User: The target is a bacteriocin immunity protein from Leuconostoc, or possibly one domain of it: MKGLVLDMKENNILSDINKLLADNISQDEREILSHAKKELEKKSSFPRIISDLRGELTPLAVSQKLSKNVGTLYLKINSHEFQSKNFGGGLIMGWGQTF
The starting antibody Fv is: VH: EVQLQESGPSLVKPSQTLSLTCSVTGDSITTFLWSWIRKFPGNKLEYMGYIDYSGSTYYHPSLKSRISITRDTSKNQYYLQLNSVTTEDTATYYCARILYSYWGQGTSVTVSS VL: DIVLTQSPATLSVTPGDSVSLSCRASQSISGKLHWYQQKSHESPRLLIKYADILASGIPSRFSGSGSGTDFTLSINSVETEDFGMYFCQQSRSNPRTFGGGTKLEIK

Folding the sequences together gives this model.
Amino acid sequence: MKGLVLDMKENNILSDINKLLADNISQDEREILSHAKKELEKKSSFPRIISDLRGELTPLAVSQKLSKNVGTLYLKINSHEFQSKNFGGGLIMGWGQTF
Amino acid sequence: EVQLQESGPSLVKPSQTLSLTCSVTGDSITTFLWSWIRKFPGNKLEYMGYIDYSGSTYYHPSLKSRISITRDTSKNQYYLQLNSVTTEDTATYYCARILYSYWGQGTSVTVSS
Amino acid sequence: DIVLTQSPATLSVTPGDSVSLSCRASQSISGKLHWYQQKSHESPRLLIKYADILASGIPSRFSGSGSGTDFTLSINSVETEDFGMYFCQQSRSNPRTFGGGTKLEIK
């Protein structure tokens, strides 16, 4: 059951990212999303991927430099559904530490 | 567009405090993360620490006891203070918004009697 | 700390040669490996982000590859302006660390 729910979340995020990469987004957004896409396709740790993505997008968010549609993704990954210590996320919660 | 410029003394005596300023134009220092990096003789680079958009800091553990990074948002400047310097702190010091491709030109600092 | 080991320390080549520079991490860094060029008396210039994404304004003769712990910067047909120092840098965890560098010099 956990595996199926996790796979659905992974596929949902990957689909969102693919759609955004086809959109008119900034170079900074493109680089961040392209990296997240590669990690998702390699089946890297999903909690880690989400924590990294959150941390890398937060500086753009607070600078009001997120495009509208990337902003929608940002809100999704910050929702209660995507914040779980059960993913083994550790101190990657240091949100901007990945840069 | 975004430009960073280091300023400060080029010569500091051992045991004194090194103080450097990074002046930023083209973006607000209340965005992103703003770093200090140094290059030693022999071409070794060390990431010293940063101040983030909220004013929170991170310091390299080896420097933690003697480093301070602060800012003045009204001047759009951030600062490095390194206490109790020795000749091993002789380096070129850079301010940078790293990974977003903006570095200052660097300032050479010699620690010598 | 994550140690980045670059090899070779020095690489002597003639313009037109193609070269590969190695960076090895002491543990997996999830592709958060970035490459910088630094010429004499200049600031570092970002070449590659996230192992293989070419930075804006960087010539296509530069490319990156690798994952996990083993990463490569490749320069296809070295030009005279390419000589200088090359550093890898990881952003997977604090402290951020740099490799020891590879000097690319004219033969």
């Amino acid at each position: 059951m956990k595996g199926l729910v996790l796979d659905m979340k992974e596929n949902n995020i990957l689909s969102d990212i693919n759609k955004l990469l086809a959109d008119n987004i900034s170079q900074d957004e493109r680089e961040i999303l392209s990296h997240a896409k590669k990690e998702l396709e390699k089946k890297s740790s999903f909690p880690r991927i989400i924590s990294d993505l959150r941390g890398e997008l937060t500086p753009l968010a607070v600078s009001q430099k997120l495009s509208k549609n990337v902003g929608t993704l940002y809100l999704k990954i910050n929702s209660h559904e995507f914040q779980s210590k059960n993913f083994g996320g550790g101190l990657i919660m240091g949100w901007g530490q990945t840069f | 567009e975004v430009q960073l410029q280091e300023s400060g003394p080029s010569l500091v005596k051992p045991s004194q405090t090194l103080s450097l300023t990074c002046s930023v134009t083209g973006d607000s220092i209340t965005t992103f993360l703003w770093s200090w990096i140094r290059k030693f003789p022999g071409n070794k680079l060390e990431y010293m620490g940063y101040i983030d958009y909220s004013g929170s800091t991170y310091y390299h553990p080896s420097l933690k006891s003697r480093i301070s990074i602060t800012r003045d948002t009204s001047k759009n400047q951030y600062y490095l203070q390194l206490n109790s310097v020795t000749t091993e702190d002789t380096a070129t010091y850079y301010c940078a918004r790293i990974l977003y491709s903006y570095w200052g030109q660097g300032t050479s600092v010699t620690v010598s009697s | 700390d994550i140690v980045l080991t670059q090899s070779p320390a020095t690489l002597s080549v003639t313009p037109g040669d193609s070269v590969s520079l190695s960076c090895r991490a002491s543990q997996s860094i999830s592709g958060k490996l970035h490459w910088y060029q630094q010429k004499s008396h200049e600031s570092p210039r970002l070449l590659i982000k996230y192992a293989d994404i070419l930075a804006s304004g960087i010539p296509s003769r530069f490319s990156g590859s690798g994952s996990g712990t083993d990463f490569t910067l490749s320069i296809n047909s070295v030009e005279t302006e390419d000589f200088g120092m090359y550093f890898c840098q990881q952003s997977r965890s604090n402290p951020r660390t740099f490799g020891g560098g590879t000097k690319l010099e004219i033969k």
Where does it sit?

Model: On a mostly helical surface. The target presents acidic Asp28, Glu31, Asp52 and Glu56, with His35 and Lys38 nearby, and a largely nonpolar stretch from Pro59 to Ser63. Its C-terminal Phe99 also meets the antibody. All structures and binding outcomes here are predicted, not measured. Numbering is sequential along each chain, and antibody residues are marked heavy-chain or light-chain.

User: What happens with asparagine in place of heavy-chain Thr31 and leucine in place of light-chain Arg92?

Model: This mutant is expected to reduce affinity sharply. The threonine rests against the target's Ser63, and the arginine lies against its Arg48. Removing that like-charge pairing looks helpful, but no reliable complex emerges to show which mutation hurts. The starting design remains the current lead.

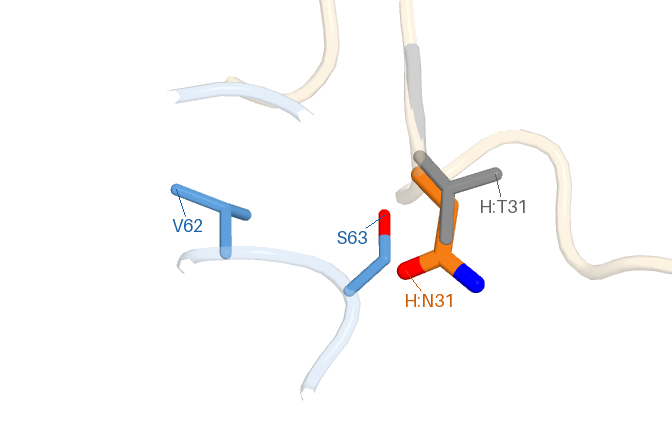
Asparagine in place of heavy-chain Thr31 near Val62 and Ser63, with the old side chain gray, the new one orange and target residues blue. Each close-up shows one of several predicted models, with close polar atoms joined by dashes; a bond that most other predictions lack is treated as absent in the text.

User: And aspartate in place of heavy-chain Leu33, leucine in place of heavy-chain Tyr53 and arginine in place of light-chain Tyr50?

Model: Affinity is expected to fall steeply, so none is kept. In that order, the original residues touch the target's Pro59; its Thr58, Val62 and Trp95; and its His35 and Glu56. Placing a charge beside proline and removing aromatic rings could each be costly, but the mutant's placement is too uncertain to tell.

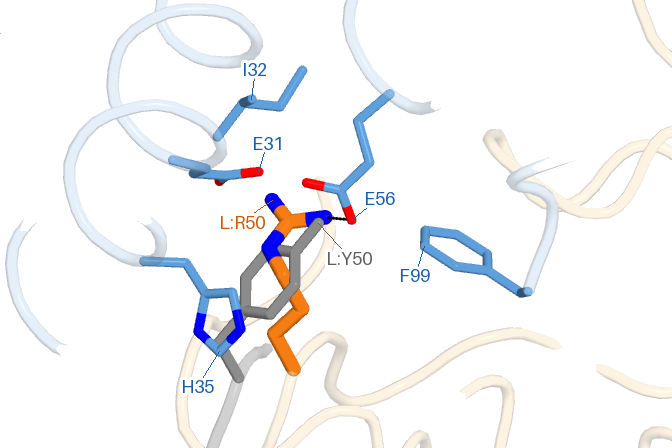
Arginine in place of light-chain Tyr50, with the target's Glu31, His35 and Glu56.

User: What about leucine in place of heavy-chain Phe32 and valine in place of heavy-chain Leu99?

Model: Affinity is expected to stay about the same, and the current lead stands. The new leucine preserves contact with the target's Pro59, Leu60 and Lys65 and adds a backbone hydrogen bond to Ser63, suggesting that an aromatic ring is optional here. The shorter valine only grazes the target's Phe99, which its predecessor lay against.

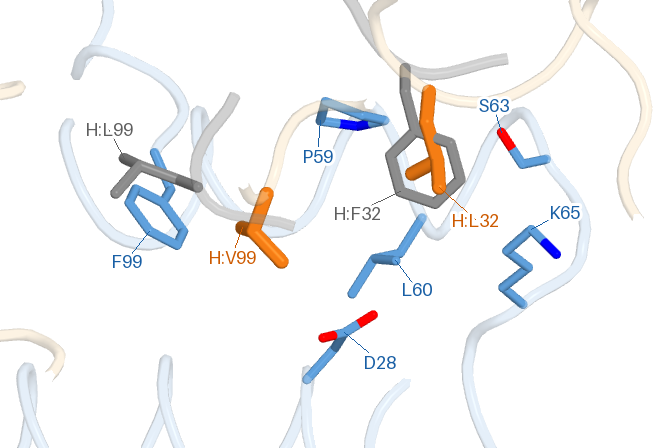
Leucine and valine in place of heavy-chain Phe32 and Leu99, with the target's Pro59, Leu60, Ser63 and Phe99.

User: Asparagine in place of light-chain Gly31, with histidine in place of light-chain Arg96?

Model: The pair is expected to reduce affinity greatly and is dropped. The glycine brushes the target's His35, while the arginine hydrogen-bonds to the backbone of its Thr98 and Phe99. Histidine may lack that reach, or asparagine may crowd the loop; no dependable structure settles it.

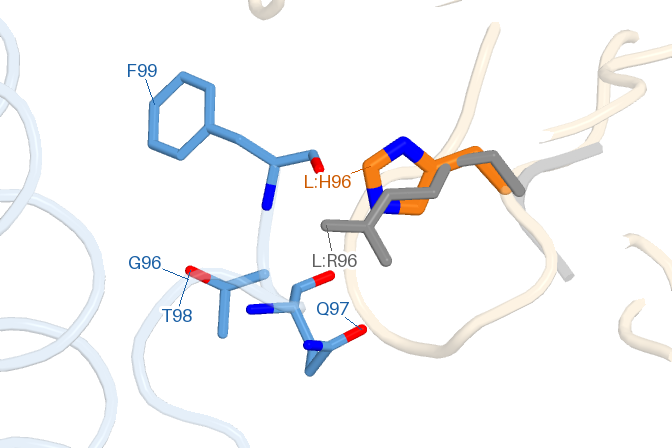
Histidine in place of light-chain Arg96, overlaid on the earlier pose beside the target's Thr98 and Phe99.

User: How about arginine in place of heavy-chain Tyr53 and aspartate in place of light-chain Ser30?

Model: A large drop in affinity is expected, leaving the current lead unchanged. The tyrosine covers the target's Thr58, Val62 and Trp95, a mostly nonpolar patch that may suit a charge poorly. The serine makes a backbone hydrogen bond to the target's His35. What replaces these contacts is unresolved.

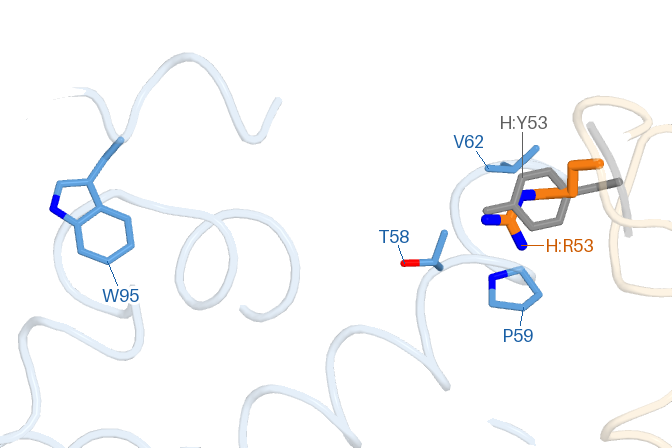
Arginine in place of heavy-chain Tyr53, with the target's Thr58, Val62 and Trp95.

User: Suppose serine goes in place of heavy-chain Phe32, histidine in place of light-chain Lys32 and threonine in place of light-chain Asn94?

Model: Together they are expected to reduce affinity markedly, and all are discarded. No convincing pose forms. Serine offers little to cover the target's Pro59 and Leu60, and mostly neutral histidine is a poor substitute for the lysine's salt bridges to its Asp52 and Glu56. Either could matter. The asparagine has no persistent contact to lose.

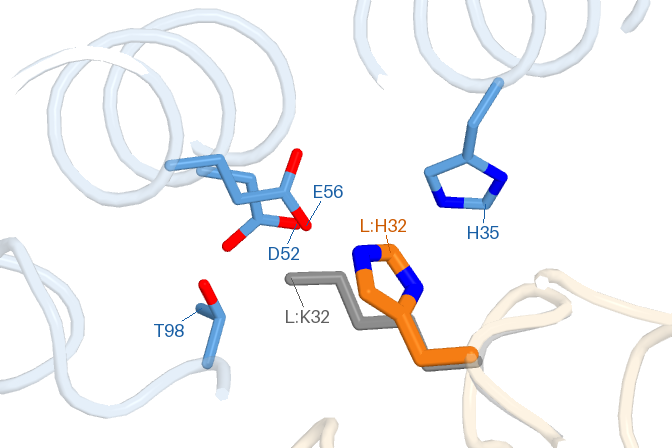
Histidine in place of light-chain Lys32, overlaid on the earlier pose near the target's His35, Asp52 and Glu56.

User: What do tyrosine in place of heavy-chain Leu33 and arginine in place of heavy-chain Ser101 do?

Model: They are expected to enhance affinity, and this mutant becomes the current lead. The tyrosine keeps contact with the target's Pro59 and also reaches its Phe99, plausibly because the ring offers more surface. Neither serine nor arginine holds a steady contact in this comparison, though the added charge may suit the acidic site. Heavy-chain Asp27 loses its salt bridge to the target's Lys65. Neither mutation can take sole credit.

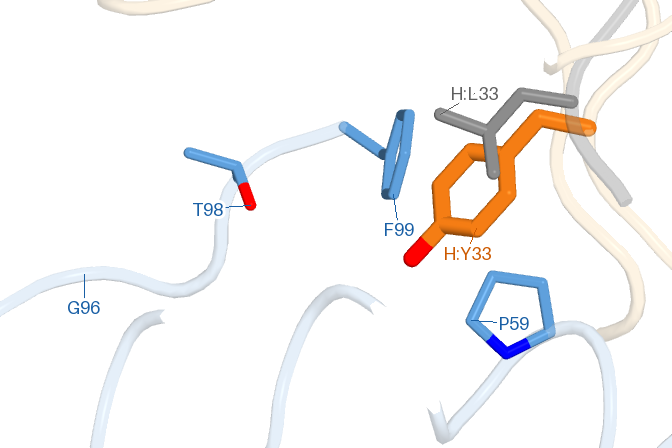
Tyrosine in place of heavy-chain Leu33, with the target's Pro59 and Phe99.

User: And arginine in place of heavy-chain Ile98 alone?

Model: That is expected to reduce affinity severely and is not retained. The isoleucine leans on the target's Phe99, while the mutant has no well-defined pose. A long, charged side chain probably fits these nonpolar surroundings badly.

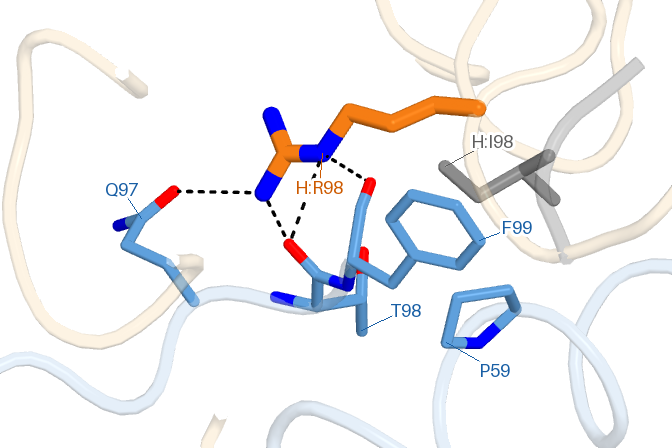
Arginine in place of heavy-chain Ile98, with the target's Pro59 and Phe99.

User: What about arginine in place of heavy-chain Leu99, histidine in place of heavy-chain Tyr100 and glycine in place of light-chain Ala51?

Model: This combination is expected to enhance affinity, and all three carry forward into the current lead. The leucine touches the target's Asp28 and Phe99; arginine instead forms salt bridges with Asp28, Glu31 and Glu56 and lies along Ile32. The other mutated positions have no lasting contact before or after. Charge pairing is the likeliest explanation, although the arginine is not tested alone.

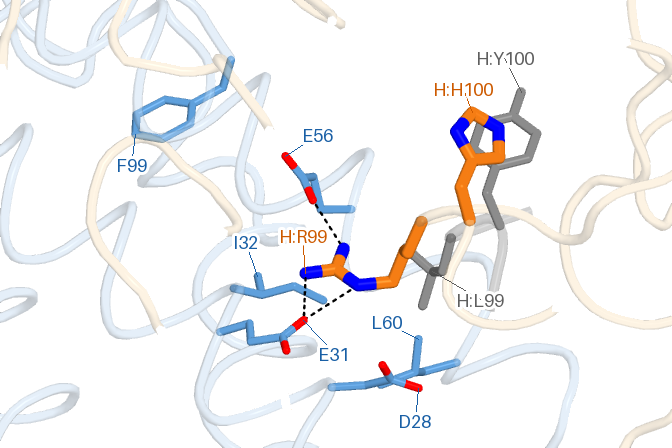
Arginine and histidine in place of heavy-chain Leu99 and Tyr100, with the target's Asp28, Glu31, Ile32 and Glu56.

User: Valine in place of light-chain Tyr50, with tyrosine in place of light-chain Arg92?

Model: Expected affinity drops a long way, so the current lead holds. The original tyrosine lies against the target's Glu31 and His35 and hydrogen-bonds to Glu56 and, through backbone, to Lys38. Valine retains only the His35 contact. The new tyrosine gains packing and a backbone hydrogen bond with the target's Arg48, apparently too little to compensate.

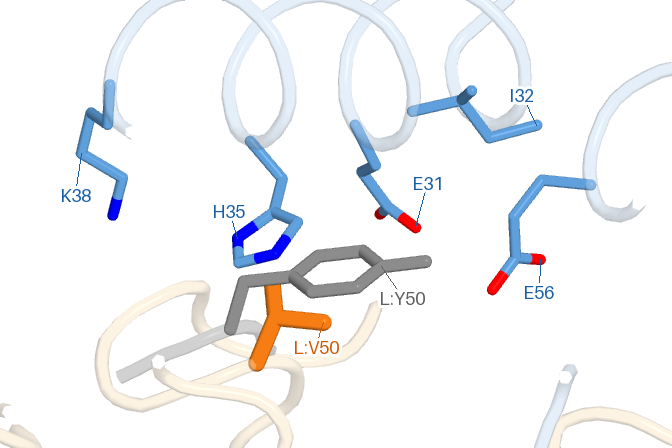
Valine in place of light-chain Tyr50, with the target's Glu31, His35, Lys38 and Glu56.

User: How does arginine in place of heavy-chain Tyr53 fare alongside lysine in place of heavy-chain Arg99?

Model: The mutant is expected to reduce affinity drastically and is set aside. It cannot be placed with confidence. Lysine keeps the charge but lacks the broad guanidinium group that bridges the target's Asp28, Glu31 and Glu56. However, the tyrosine on its Pro59 and Val62 is also gone, so lysine may not be to blame.

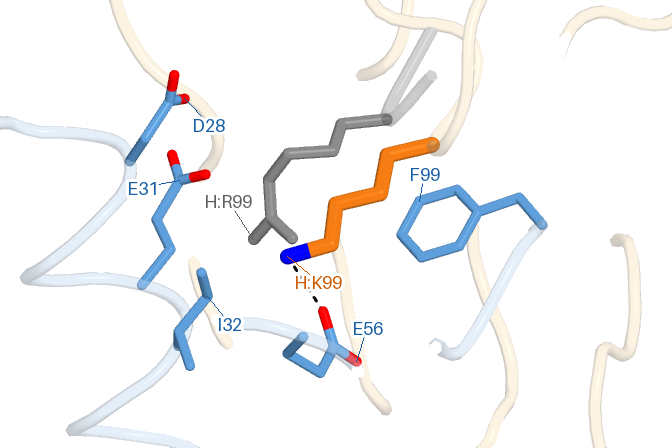
Lysine in place of heavy-chain Arg99, with the target's Asp28, Glu31 and Glu56.

User: And serine in place of light-chain Ala55?

Model: No real change in affinity is expected, and the alanine stays. It skims the target's Glu31, whereas serine skims Gln27, as befits a peripheral position. Heavy-chain Phe32 gains a backbone hydrogen bond to the target's Ser63, without evident benefit.

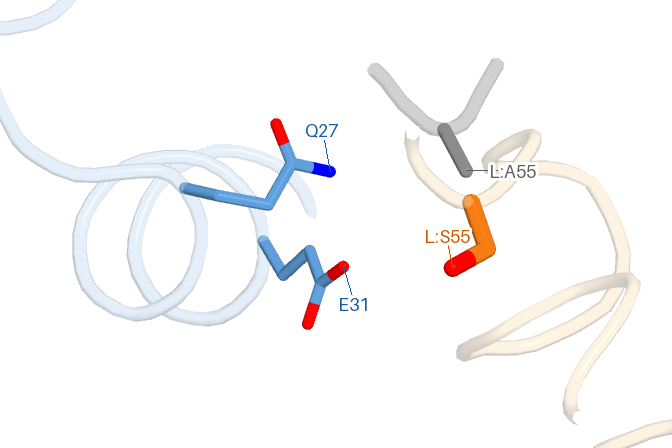
Serine in place of light-chain Ala55, with the target's Gln27 and Glu31.

User: What of valine in place of heavy-chain Tyr33, with asparagine in place of both light-chain Gly31 and light-chain Tyr50?

Model: These are expected to reduce affinity substantially, and none carries forward. They remove the rings resting on the target's Pro59 and on its Glu31 and His35, and add bulk where glycine just reaches His35 and Glu39. Any of these could matter, and the modelled complex is too doubtful to separate them.

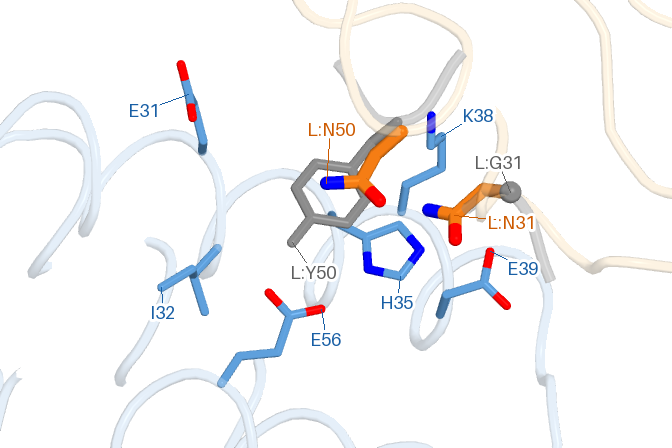
Asparagines in place of light-chain Tyr50 and Gly31, overlaid on the earlier pose near the target's Glu31, His35, Glu39 and Glu56.

User: What does histidine in place of heavy-chain Ile98 do?

Model: It is expected to enhance affinity, giving a new current lead. By now the isoleucine has no consistent contact, whereas histidine settles against the target's Pro59. Heavy-chain Arg99 also packs against the target's Asp28, and heavy-chain Phe32 gains the backbone bond to Ser63. A compact, largely neutral ring seems to fit where arginine, in an earlier background, does not.

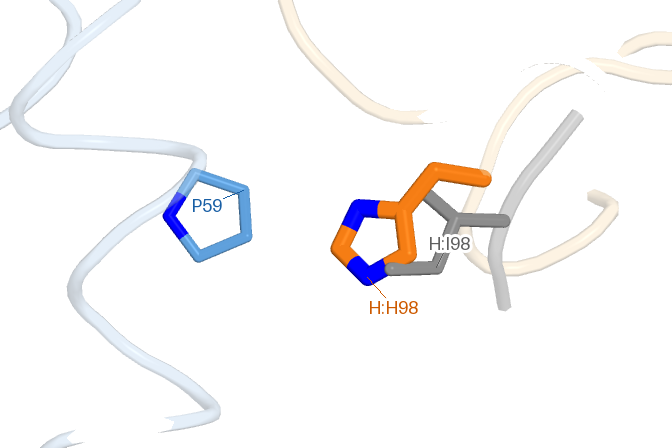
Histidine in place of heavy-chain Ile98, beside the target's Pro59.

User: How about histidine in place of heavy-chain Arg101, tryptophan in place of light-chain Lys32 and tyrosine in place of light-chain Lys49?

Model: A steep loss of affinity is expected, so the current lead is kept. In that lead, the arginine has acquired salt bridges to the target's Asp28 and Glu31; histidine manages only a hydrogen bond to Glu31. Tryptophan touches the target's Asp52 and Glu56 but forfeits the salt bridges, while tyrosine keeps Glu31 and adds Phe99. The antibody shifts, suggesting that extra packing cannot replace these positive charges.

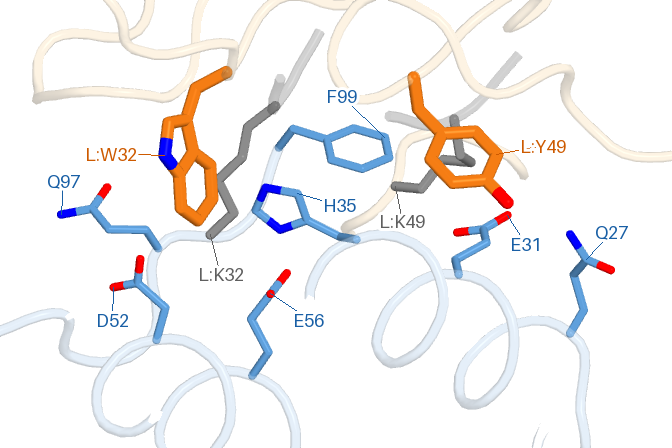
Tryptophan and tyrosine in place of light-chain Lys32 and Lys49, with the target's Glu31, Asp52, Glu56 and Phe99.

User: Histidine in place of light-chain Tyr50, with valine in place of light-chain Ile53?

Model: They are expected to reduce affinity heavily and are not adopted. Both original residues touch the target's Glu31, and the tyrosine also hydrogen-bonds to its Glu56. The smaller replacements may fall short, though there is no trustworthy pose to check.

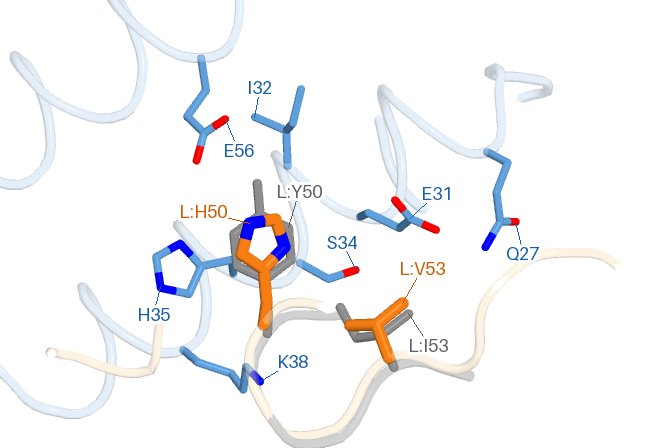
Histidine and valine in place of light-chain Tyr50 and Ile53, overlaid on the earlier pose near the target's Glu31, His35 and Glu56.

User: And asparagine in place of heavy-chain Arg101?

Model: This single mutation is expected to reduce affinity sharply, so arginine stays. The salt bridges to the target's Asp28 and Glu31 vanish, asparagine finds no stable partner, and the antibody moves. Long reach and positive charge appear important here.

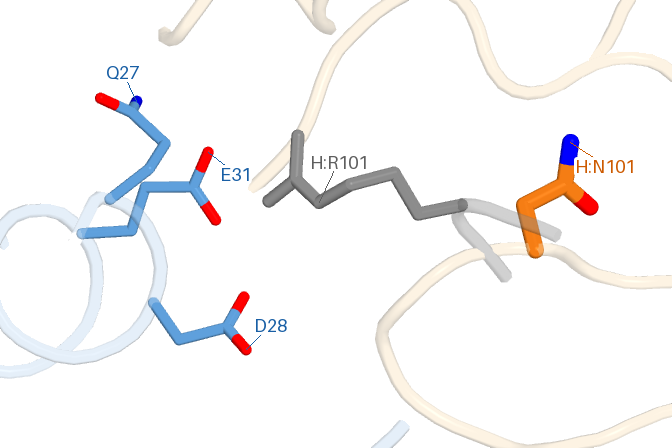
Asparagine in place of heavy-chain Arg101, with the target's Asp28 and Glu31.

User: Which design comes out best overall?

Model: The current lead, with heavy-chain Tyr33, His98, Arg99, His100 and Arg101 and light-chain Gly51. Its modelled interface is confident, and its expected affinity is far above the starting design's.
Its sequence is: VH: EVQLQESGPSLVKPSQTLSLTCSVTGDSITTFYWSWIRKFPGNKLEYMGYIDYSGSTYYHPSLKSRISITRDTSKNQYYLQLNSVTTEDTATYYCARHRHRYWGQGTSVTVSS VL: DIVLTQSPATLSVTPGDSVSLSCRASQSISGKLHWYQQKSHESPRLLIKYGDILASGIPSRFSGSGSGTDFTLSINSVETEDFGMYFCQQSRSNPRTFGGGTKLEIK

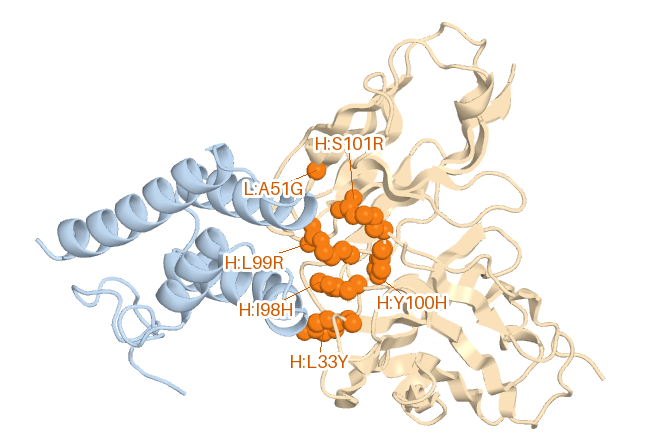
The whole final complex, with the target pale blue, the antibody pale orange and side chains that differ from the start as orange spheres.

User: So what does this target want from a binder?

Model: The predictions favor positive charges that reach its acidic residues: heavy-chain Arg99 and Arg101 at Asp28 and Glu31, with the former also reaching Glu56, and light-chain Lys32 at Asp52 and Glu56. Light-chain Asp52 supplies the opposite charge for the target's Lys38.

Around the target's Pro59, Leu60 and Val62, they favor uncharged rings: heavy-chain Tyr33, Tyr53, His98 and Phe32, although leucine seems tolerated at the last. Light-chain Tyr50 combines packing on the target's Glu31 and His35 with a hydrogen bond to Glu56, and every mutant replacing it fares much worse, though always with other mutations present.

They argue against charges facing the Pro59 patch, shrinking the tyrosines, and neutralizing the residues that form salt bridges to the acidic patch. The firmest evidence concerns heavy-chain positions 98 and 101, where single mutations isolate the effect.